Designing a nanobody against ariadne-2

The target is a segment of probable protein ariadne-2 from Cyprinoidei, and the binder is a nanobody. Residues are numbered sequentially along each chain, without antibody numbering.

Target sequence: MSNDEKRYDGSETDIKFVKRCCDIDPYDDDPNVLRAELSCGHVTAPQTLTDYCRIQLEQGKPELICPKCKQQWSYIEVRKLAKLTPEEHQNFEENLAKNAARKMVDIKNVSILPSHLLSSHVLKVG

Starting binder: DVQLQESGGGLVQAGGSLRLSCAASGSISSFFILGWWRQAPGKEREFVARINPSMSPALADSVKGRFTISIDSAENTLALQMNRLKPEDTAVYYCFALTTDEYWGQGTQVTVSS

Predicted starting complex, target first:
Amino acid sequence: MSNDEKRYDGSETDIKFVKRCCDIDPYDDDPNVLRAELSCGHVTAPQTLTDYCRIQLEQGKPELICPKCKQQWSYIEVRKLAKLTPEEHQNFEENLAKNAARKMVDIKNVSILPSHLLSSHVLKVG
Amino acid sequence: DVQLQESGGGLVQAGGSLRLSCAASGSISSFFILGWWRQAPGKEREFVARINPSMSPALADSVKGRFTISIDSAENTLALQMNRLKPEDTAVYYCFALTTDEYWGQGTQVTVSS
Repeated sequence: MSNDEKRYDGSETDIKFVKRCCDIDPYDDDPNVLRAELSCGHVTAPQTLTDYCRIQLEQGKPELICPKCKQQWSYIEVRKLAKLTPEEHQNFEENLAKNAARKMVDIKNVSILPSHLLSSHVLKVG
Repeated sequence: DVQLQESGGGLVQAGGSLRLSCAASGSISSFFILGWWRQAPGKEREFVARINPSMSPALADSVKGRFTISIDSAENTLALQMNRLKPEDTAVYYCFALTTDEYWGQGTQVTVSS
């Protein structure tokens, strides 16, 4: 259907190429398509990784997590394996920063422990 | 939490058409994969069709050329247009959505009489 999907051509450096089916979209199974193994051991094509991560970031997720094993991917890995364009990279970084900042505000709002719990731990340690 | 509701199932003669719809409780464009699976009596649930964010459909070989999957932006629904229906298409059809988690509708019955 679409001929505009990003694909690996094998010239990319520091990518572990495989021909196994995609784990993230299991209906992406063309045996002639080159795919990559992520750090978690699961397999992706570059457009699939781009689309999955974009949606996670748009939903406010502050980390990029494998849908199969829940292991976190570093952004460096995602940027490389998804073959992000400069525009995609900019959008991803903006959303990552925004989502991380929102998480920091949420942590500060929740990090105030009830006084009896905080007092008990702090005083008894001393 | 995501809720999915199928509609459009029913009884139809072989050669006929039906259009299934799936409404989501949130924006349907927020899902990574949307699709349809079906289960006939005594059989395992089987893949019918899915669409991804690039609007690239994948369809089971048994329905290619007869079924079309699409998103109706105006109604915020996933649709399955089923043409030239055969008795072997008789099944409960389930709407499926994937984000980080899987979501399933309760299903809608499609019955194709010979």

The site spans a target loop around I24, D25 and Y27 and a helical stretch including D51, Y52, I55, Q56 and Q59. All structures and binding effects here are computed estimates that experiments would need to confirm. Each variant is compared with the working design, the best so far, which is initially the starting binder. Substitutions always refer to the binder.

In CDR2, the binder's R50 forms a salt bridge with target D25 and rests against Y27. Does R50M weaken or strengthen the grip?

Prediction: It weakens it greatly. No reliable binding pose emerges, probably because neutral methionine cannot pair with the aspartate.

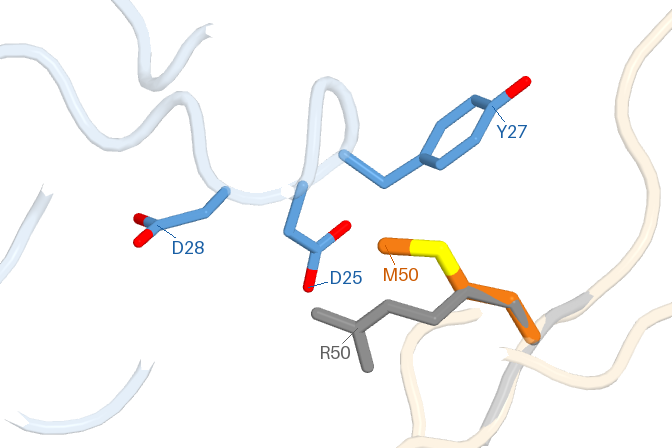
R50M overlaid on the earlier pose near target D25, Y27 and D28, with the old side chain gray, the new one orange and target residues blue. Only one of the repeated predictions is pictured each time, with dashes for its possible hydrogen bonds; only those that persist from model to model count as bonds in the text.

The binder's F32, in CDR1, lies against target I24, D25, D51, Y52 and I55. Does F32R compromise binding?

Prediction: Yes, severely, and the model cannot place the binder with confidence. Despite the nearby aspartates, this partly hydrophobic patch seems ill suited to a long, charged side chain.

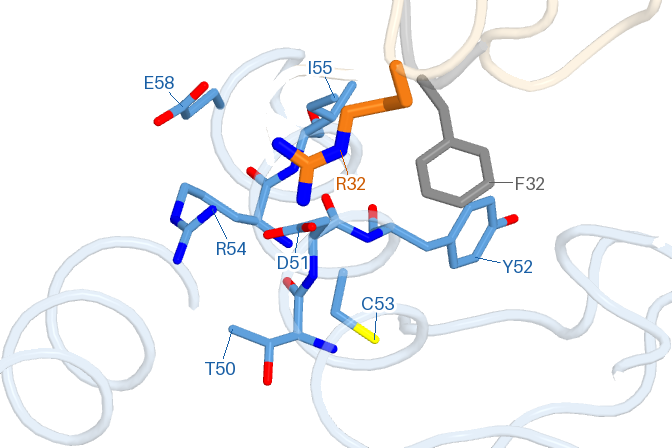
F32R overlaid on the earlier pose near target D51, Y52 and I55.

In CDR2, the binder's N52 grazes target D25, while P53 sits against D51 and I55. Does N52H/P53S bind better or worse?

Prediction: Worse, with no dependable pose. Histidine's bulk or the loss of proline's nonpolar ring could be responsible.

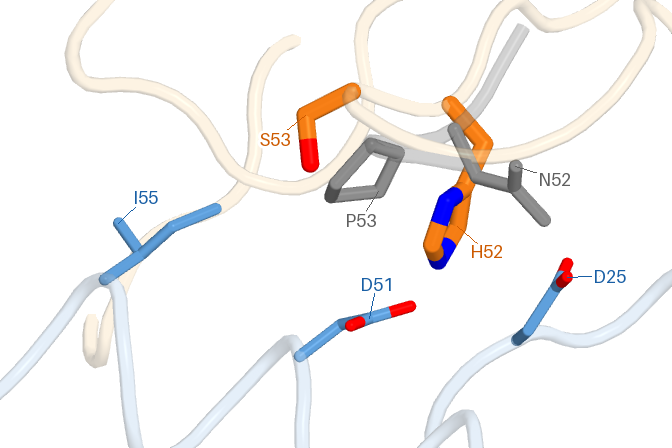
N52H/P53S with target D25, D51 and I55.

The binder's F32 still spans target I24, D25, D51, Y52 and I55. How would F32L fare?

Prediction: Likely better, so it becomes the working design. Leucine keeps target D51, Y52 and I55, while binder T99 and T100 gain hydrogen bonds to Q59 and T100 loses those to Q56 and K70. A smaller hydrophobic side chain may let the loops settle more comfortably.

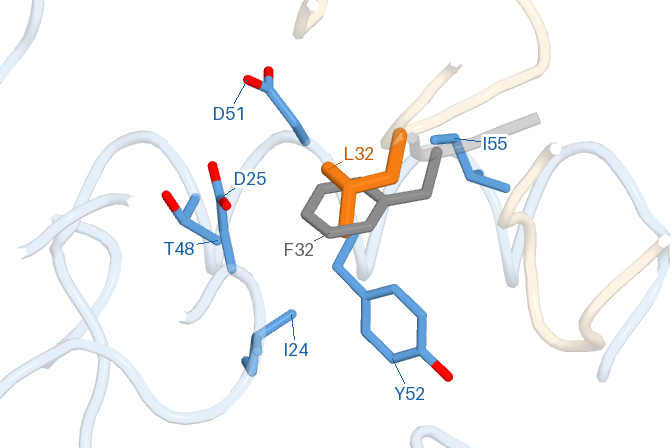
F32L with target I24, D25, D51, Y52 and I55.

The binder's P57, in CDR2, has no lasting target contact. Its T100, in CDR3, touches Y52, Q56 and K61 and hydrogen-bonds to Q59. Does P57T/T100D loosen or tighten the grip?

Prediction: Neither, so the working design stays. Binder T57 makes no steady contact, D100 only leans on target Q59, and S54 now meets E5. The threonine's contacts appear dispensable.

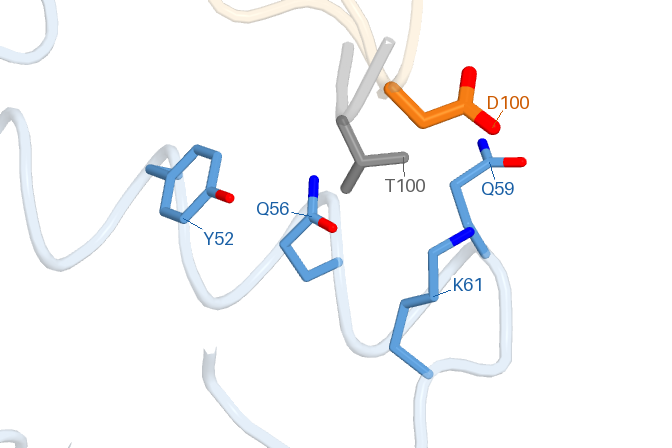
T100D with target Y52, Q56, Q59 and K61.

The binder's R50 engages both target D25 and Y27. Does R50K compromise binding?

Prediction: Yes. Lysine keeps the salt bridge, but the pose shifts, and both position 50 and framework F47 lose target Y27. Charge alone seems insufficient, as arginine also offers the ring a flat surface.

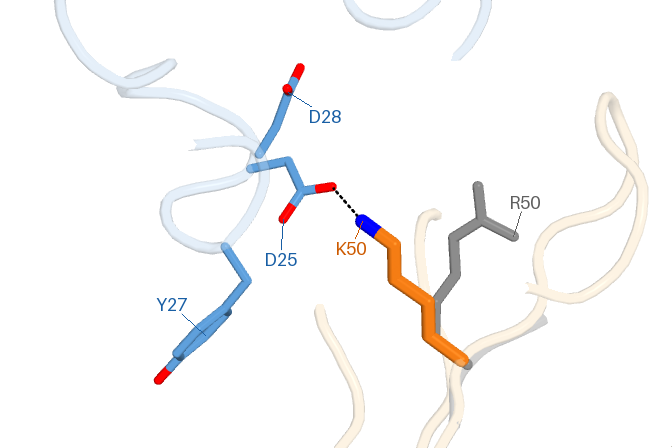
R50K near target D25, Y27 and D28, with the old binder overlaid on the new pose.

The binder's N52 only brushes target D25. Is N52I a better or worse binder?

Prediction: Far worse. Isoleucine also just brushes D25, but the pose shifts and binder W37 loses its packing with Y27. New salt bridges to target K68 and K70 do not compensate. A branched, nonpolar residue may fit poorly here.

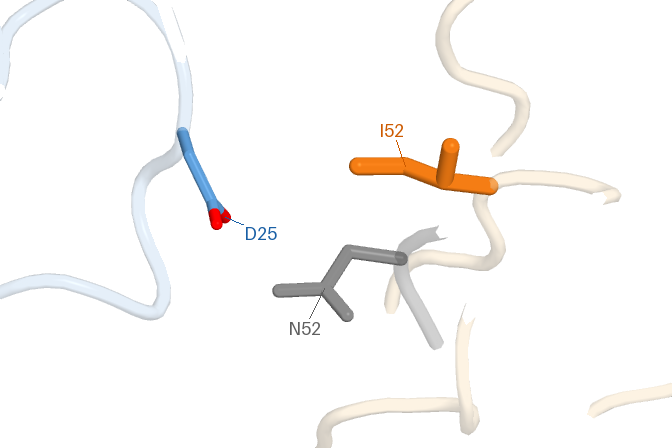
N52I with target D25.

Binder R50 holds target D25 and Y27, and T100 meets Y52, Q56, Q59 and K61. How would R50N/T100L fare?

Prediction: Likely much worse, with no trustworthy pose. Losing arginine could account for this, so leucine's own effect is unknown.

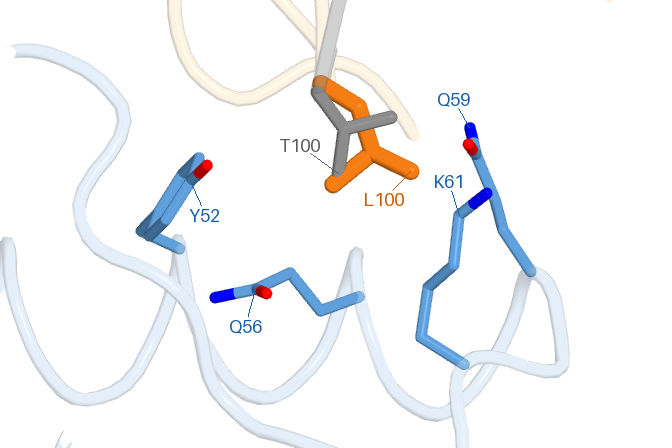
T100L with target Y52, Q56, Q59 and K61.

With the same contacts at stake, does R50Y/T100A weaken or strengthen the grip?

Prediction: It weakens it sharply, and the binder's placement is uncertain. Tyrosine offers a flat ring but no positive charge for target D25. Alanine's share cannot be separated.

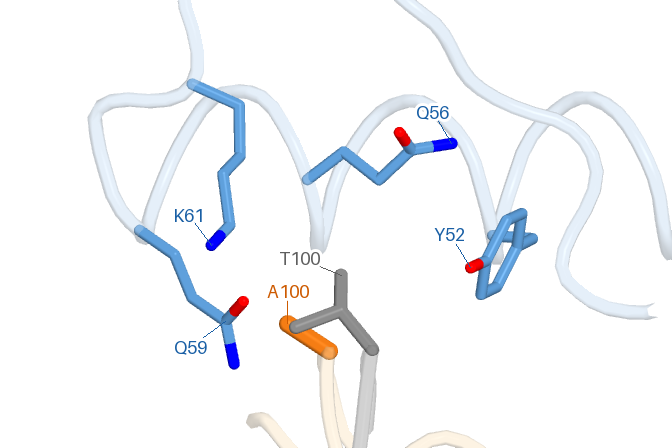
T100A overlaid on the earlier pose near target Y52, Q56, Q59 and K61.

The binder's F31, in CDR1, skims target I55, while R50 pairs with D25 and touches Y27. Does F31W/R50I compromise binding?

Prediction: Yes, heavily, and no convincing pose is found. The missing salt bridge is again the likely cause, leaving tryptophan's effect unclear.

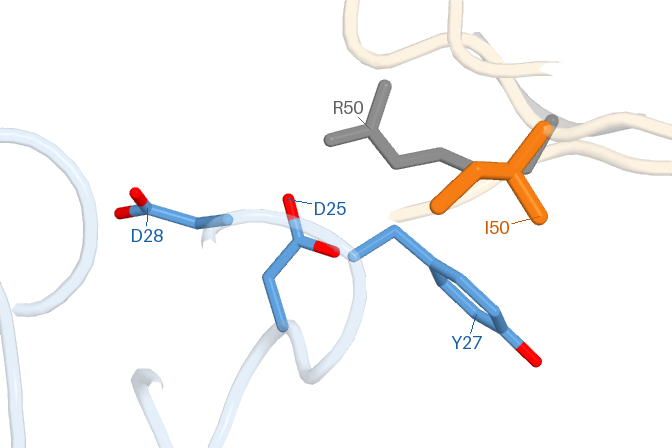
R50I overlaid on the earlier pose near target D25, Y27 and D28.

The binder's P53 rests on target D51, and T99, in CDR3, hydrogen-bonds to Q59. Is binding better or worse with P53G/T99D?

Prediction: Worse. Glycine's backbone hydrogen-bonds to target D51, but D99 finds no steady partner and binder T100 also loses Q59. A charge may be unwelcome near target I55, or glycine may loosen CDR2.

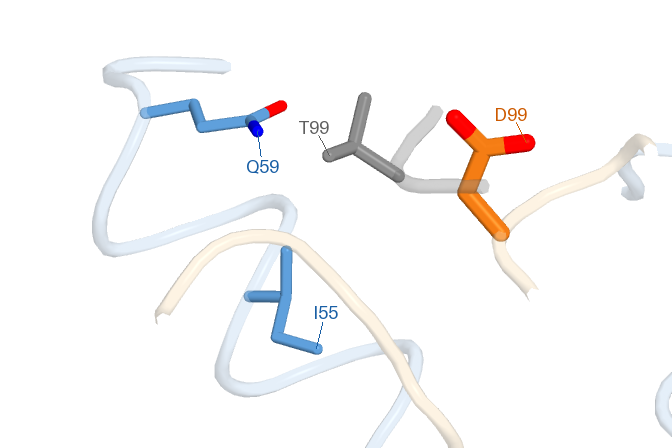
T99D with target I55 and Q59.

Starting again from binder P53 on target D51 and T99 bonded to Q59, how would P53A/T99L fare?

Prediction: Likely far better, and both substitutions are carried forward. Alanine keeps target D51, and leucine nestles against Y52 and I55. Binder L32 trades I55 for I24, while S30 and W37 regain hydrogen bonds to Q59 and Y27. Covering the helix's hydrophobic face plausibly helps, though neither substitution is tested alone.

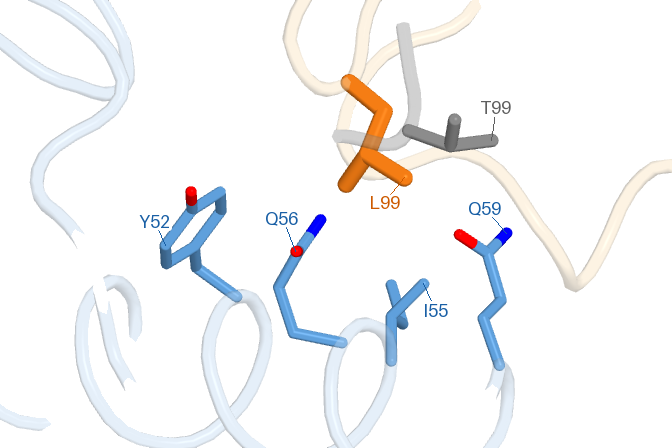
T99L with target Y52, I55, Q56 and Q59.

In CDR3, the binder's F96 touches target Y27, and L99 covers Y52 and I55. Does F96W/L99I weaken or strengthen the grip?

Prediction: It weakens it considerably. Tryptophan still meets Y27, but binder W37 loses its hydrogen bond there, and isoleucine only grazes I55, Q56 and Q59. Crowding by the larger ring or isoleucine's different branching could be to blame.

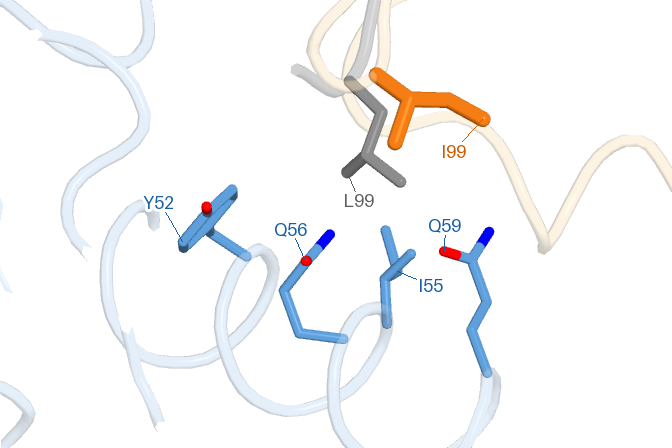
L99I with target Y52, I55, Q56 and Q59.

Also in CDR3, binder L98 brushes target I24, and T100 now leans only on Y52. Does L98M/T100D compromise binding?

Prediction: No, it improves it, and both join the working design. Methionine lightly touches target I24 and P26, aspartate hydrogen-bonds to Y52 and Q56, and binder S54 bonds to Q47. T100D brought no gain alongside P57T, so it may need its new neighbors, or methionine may contribute.

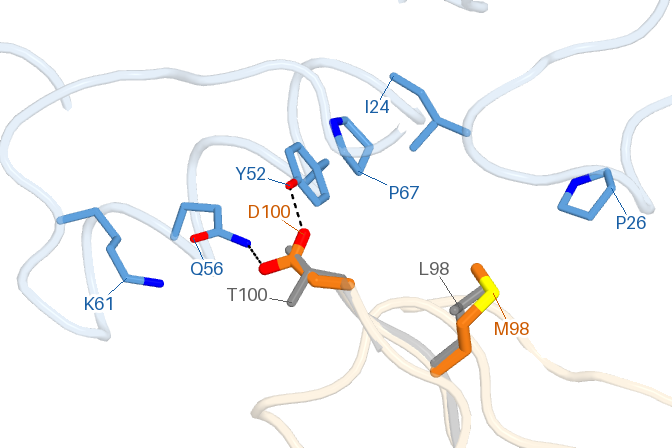
L98M/T100D with target I24, P26, Y52 and Q56.

The binder's A58, in CDR2, makes only glancing contact with target Y27. Does A58K bind better or worse?

Prediction: About the same, so it is not kept. Lysine forms a salt bridge with target D29 and a hydrogen bond to the Y27 backbone. These may barely repay the cost of fixing a flexible, well-hydrated side chain.

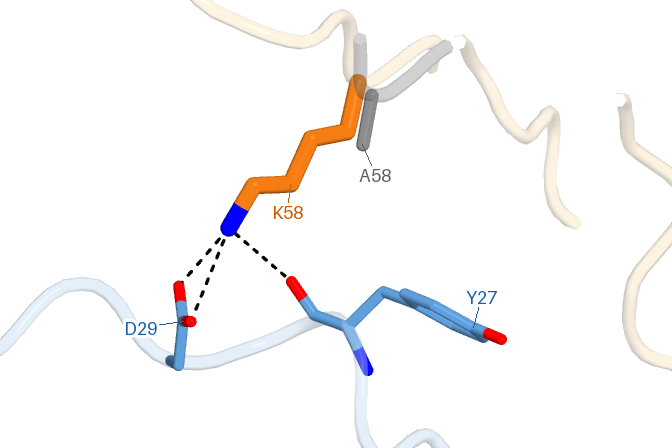
A58K with target Y27 and D29.

Binder F31 skims target I55, and L32 sits against I24, D51 and Y52. How would F31I/L32I fare?

Prediction: Likely much worse. Binder I31 still skims target I55, while I32 touches Y52 and I55 but loses I24 and D51. Hydrogen bonds from binder S30 and S54 also disappear. Branching close to the backbone at either position may distort CDR1.

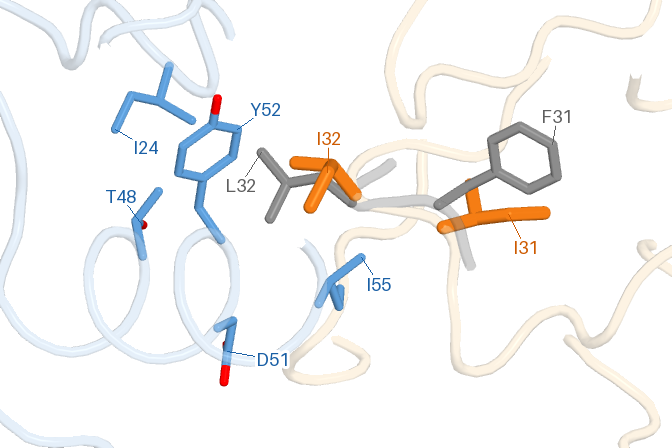
F31I/L32I with target I24, D51, Y52 and I55.

The binder's S29, in CDR1, grazes target I55, and N52 grazes E5 and D25. Does S29Q/N52F loosen or tighten the grip?

Prediction: It loosens it markedly. Glutamine has no lasting contact. Phenylalanine presses against target D25, T48 and D51, while binder L32 loses I24 and D51, suggesting that the ring crowds it out.

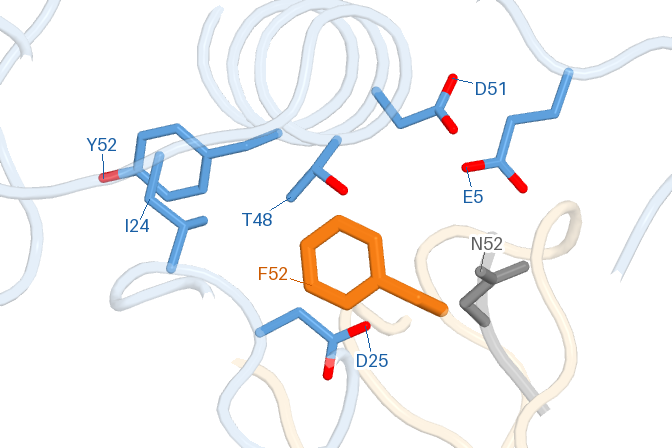
N52F with target D25, T48 and D51.

Binder R50 holds target D25 and Y27, and S56, in CDR2, lies lightly against E5. Does R50D/S56D compromise binding?

Prediction: Yes, badly. Binder D50 has no steady contact, D56 sits near the like-charged target E5, and F47 loses Y27. Both the lost salt bridge and repulsion from this acidic surface probably contribute.

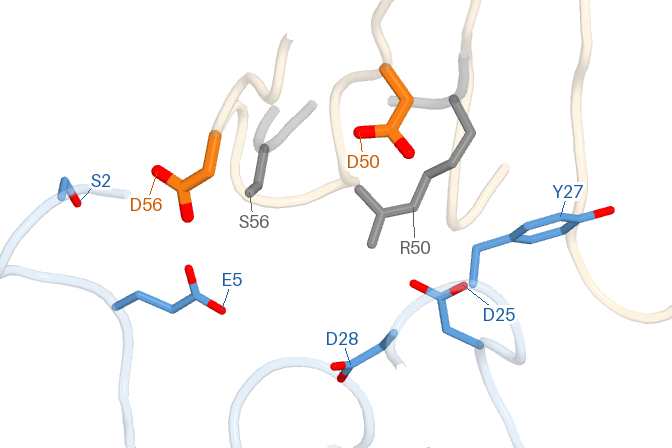
R50D/S56D with target E5, D25, Y27 and D28.

The best design carries F32L/P53A/L98M/T99L/T100D. It is predicted to bind far better than the starting binder, with a confidently modelled interface.

Final binder: DVQLQESGGGLVQAGGSLRLSCAASGSISSFLILGWWRQAPGKEREFVARINASMSPALADSVKGRFTISIDSAENTLALQMNRLKPEDTAVYYCFAMLDDEYWGQGTQVTVSS

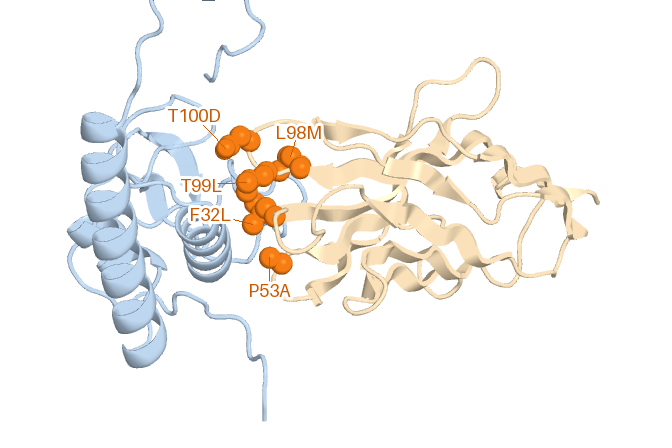
The final complex, with the target pale blue, the binder pale orange and side chains that differ from the start as orange spheres.

At the target's loop, the predictions favor arginine at binder position 50, pairing with D25 and lying against Y27, which binder I33, W37 and F47 also surround. At the helix, they favor leucines at binder positions 32 and 99, together covering target Y52 and I55, and a small alanine at 53 against D51. Polar groups complete the interface: binder D100 bonds to target Y52 and Q56, S54 to N3, Q47 and D51, and the S30 backbone to Q59.

The predictions argue against replacing binder R50, even with lysine, putting arginine at 32, or exchanging N52 for something bulkier or hydrophobic. Less certainly, since these were tested in pairs, they disfavor isoleucine at 32 or 99 and aspartate at 56 or 99.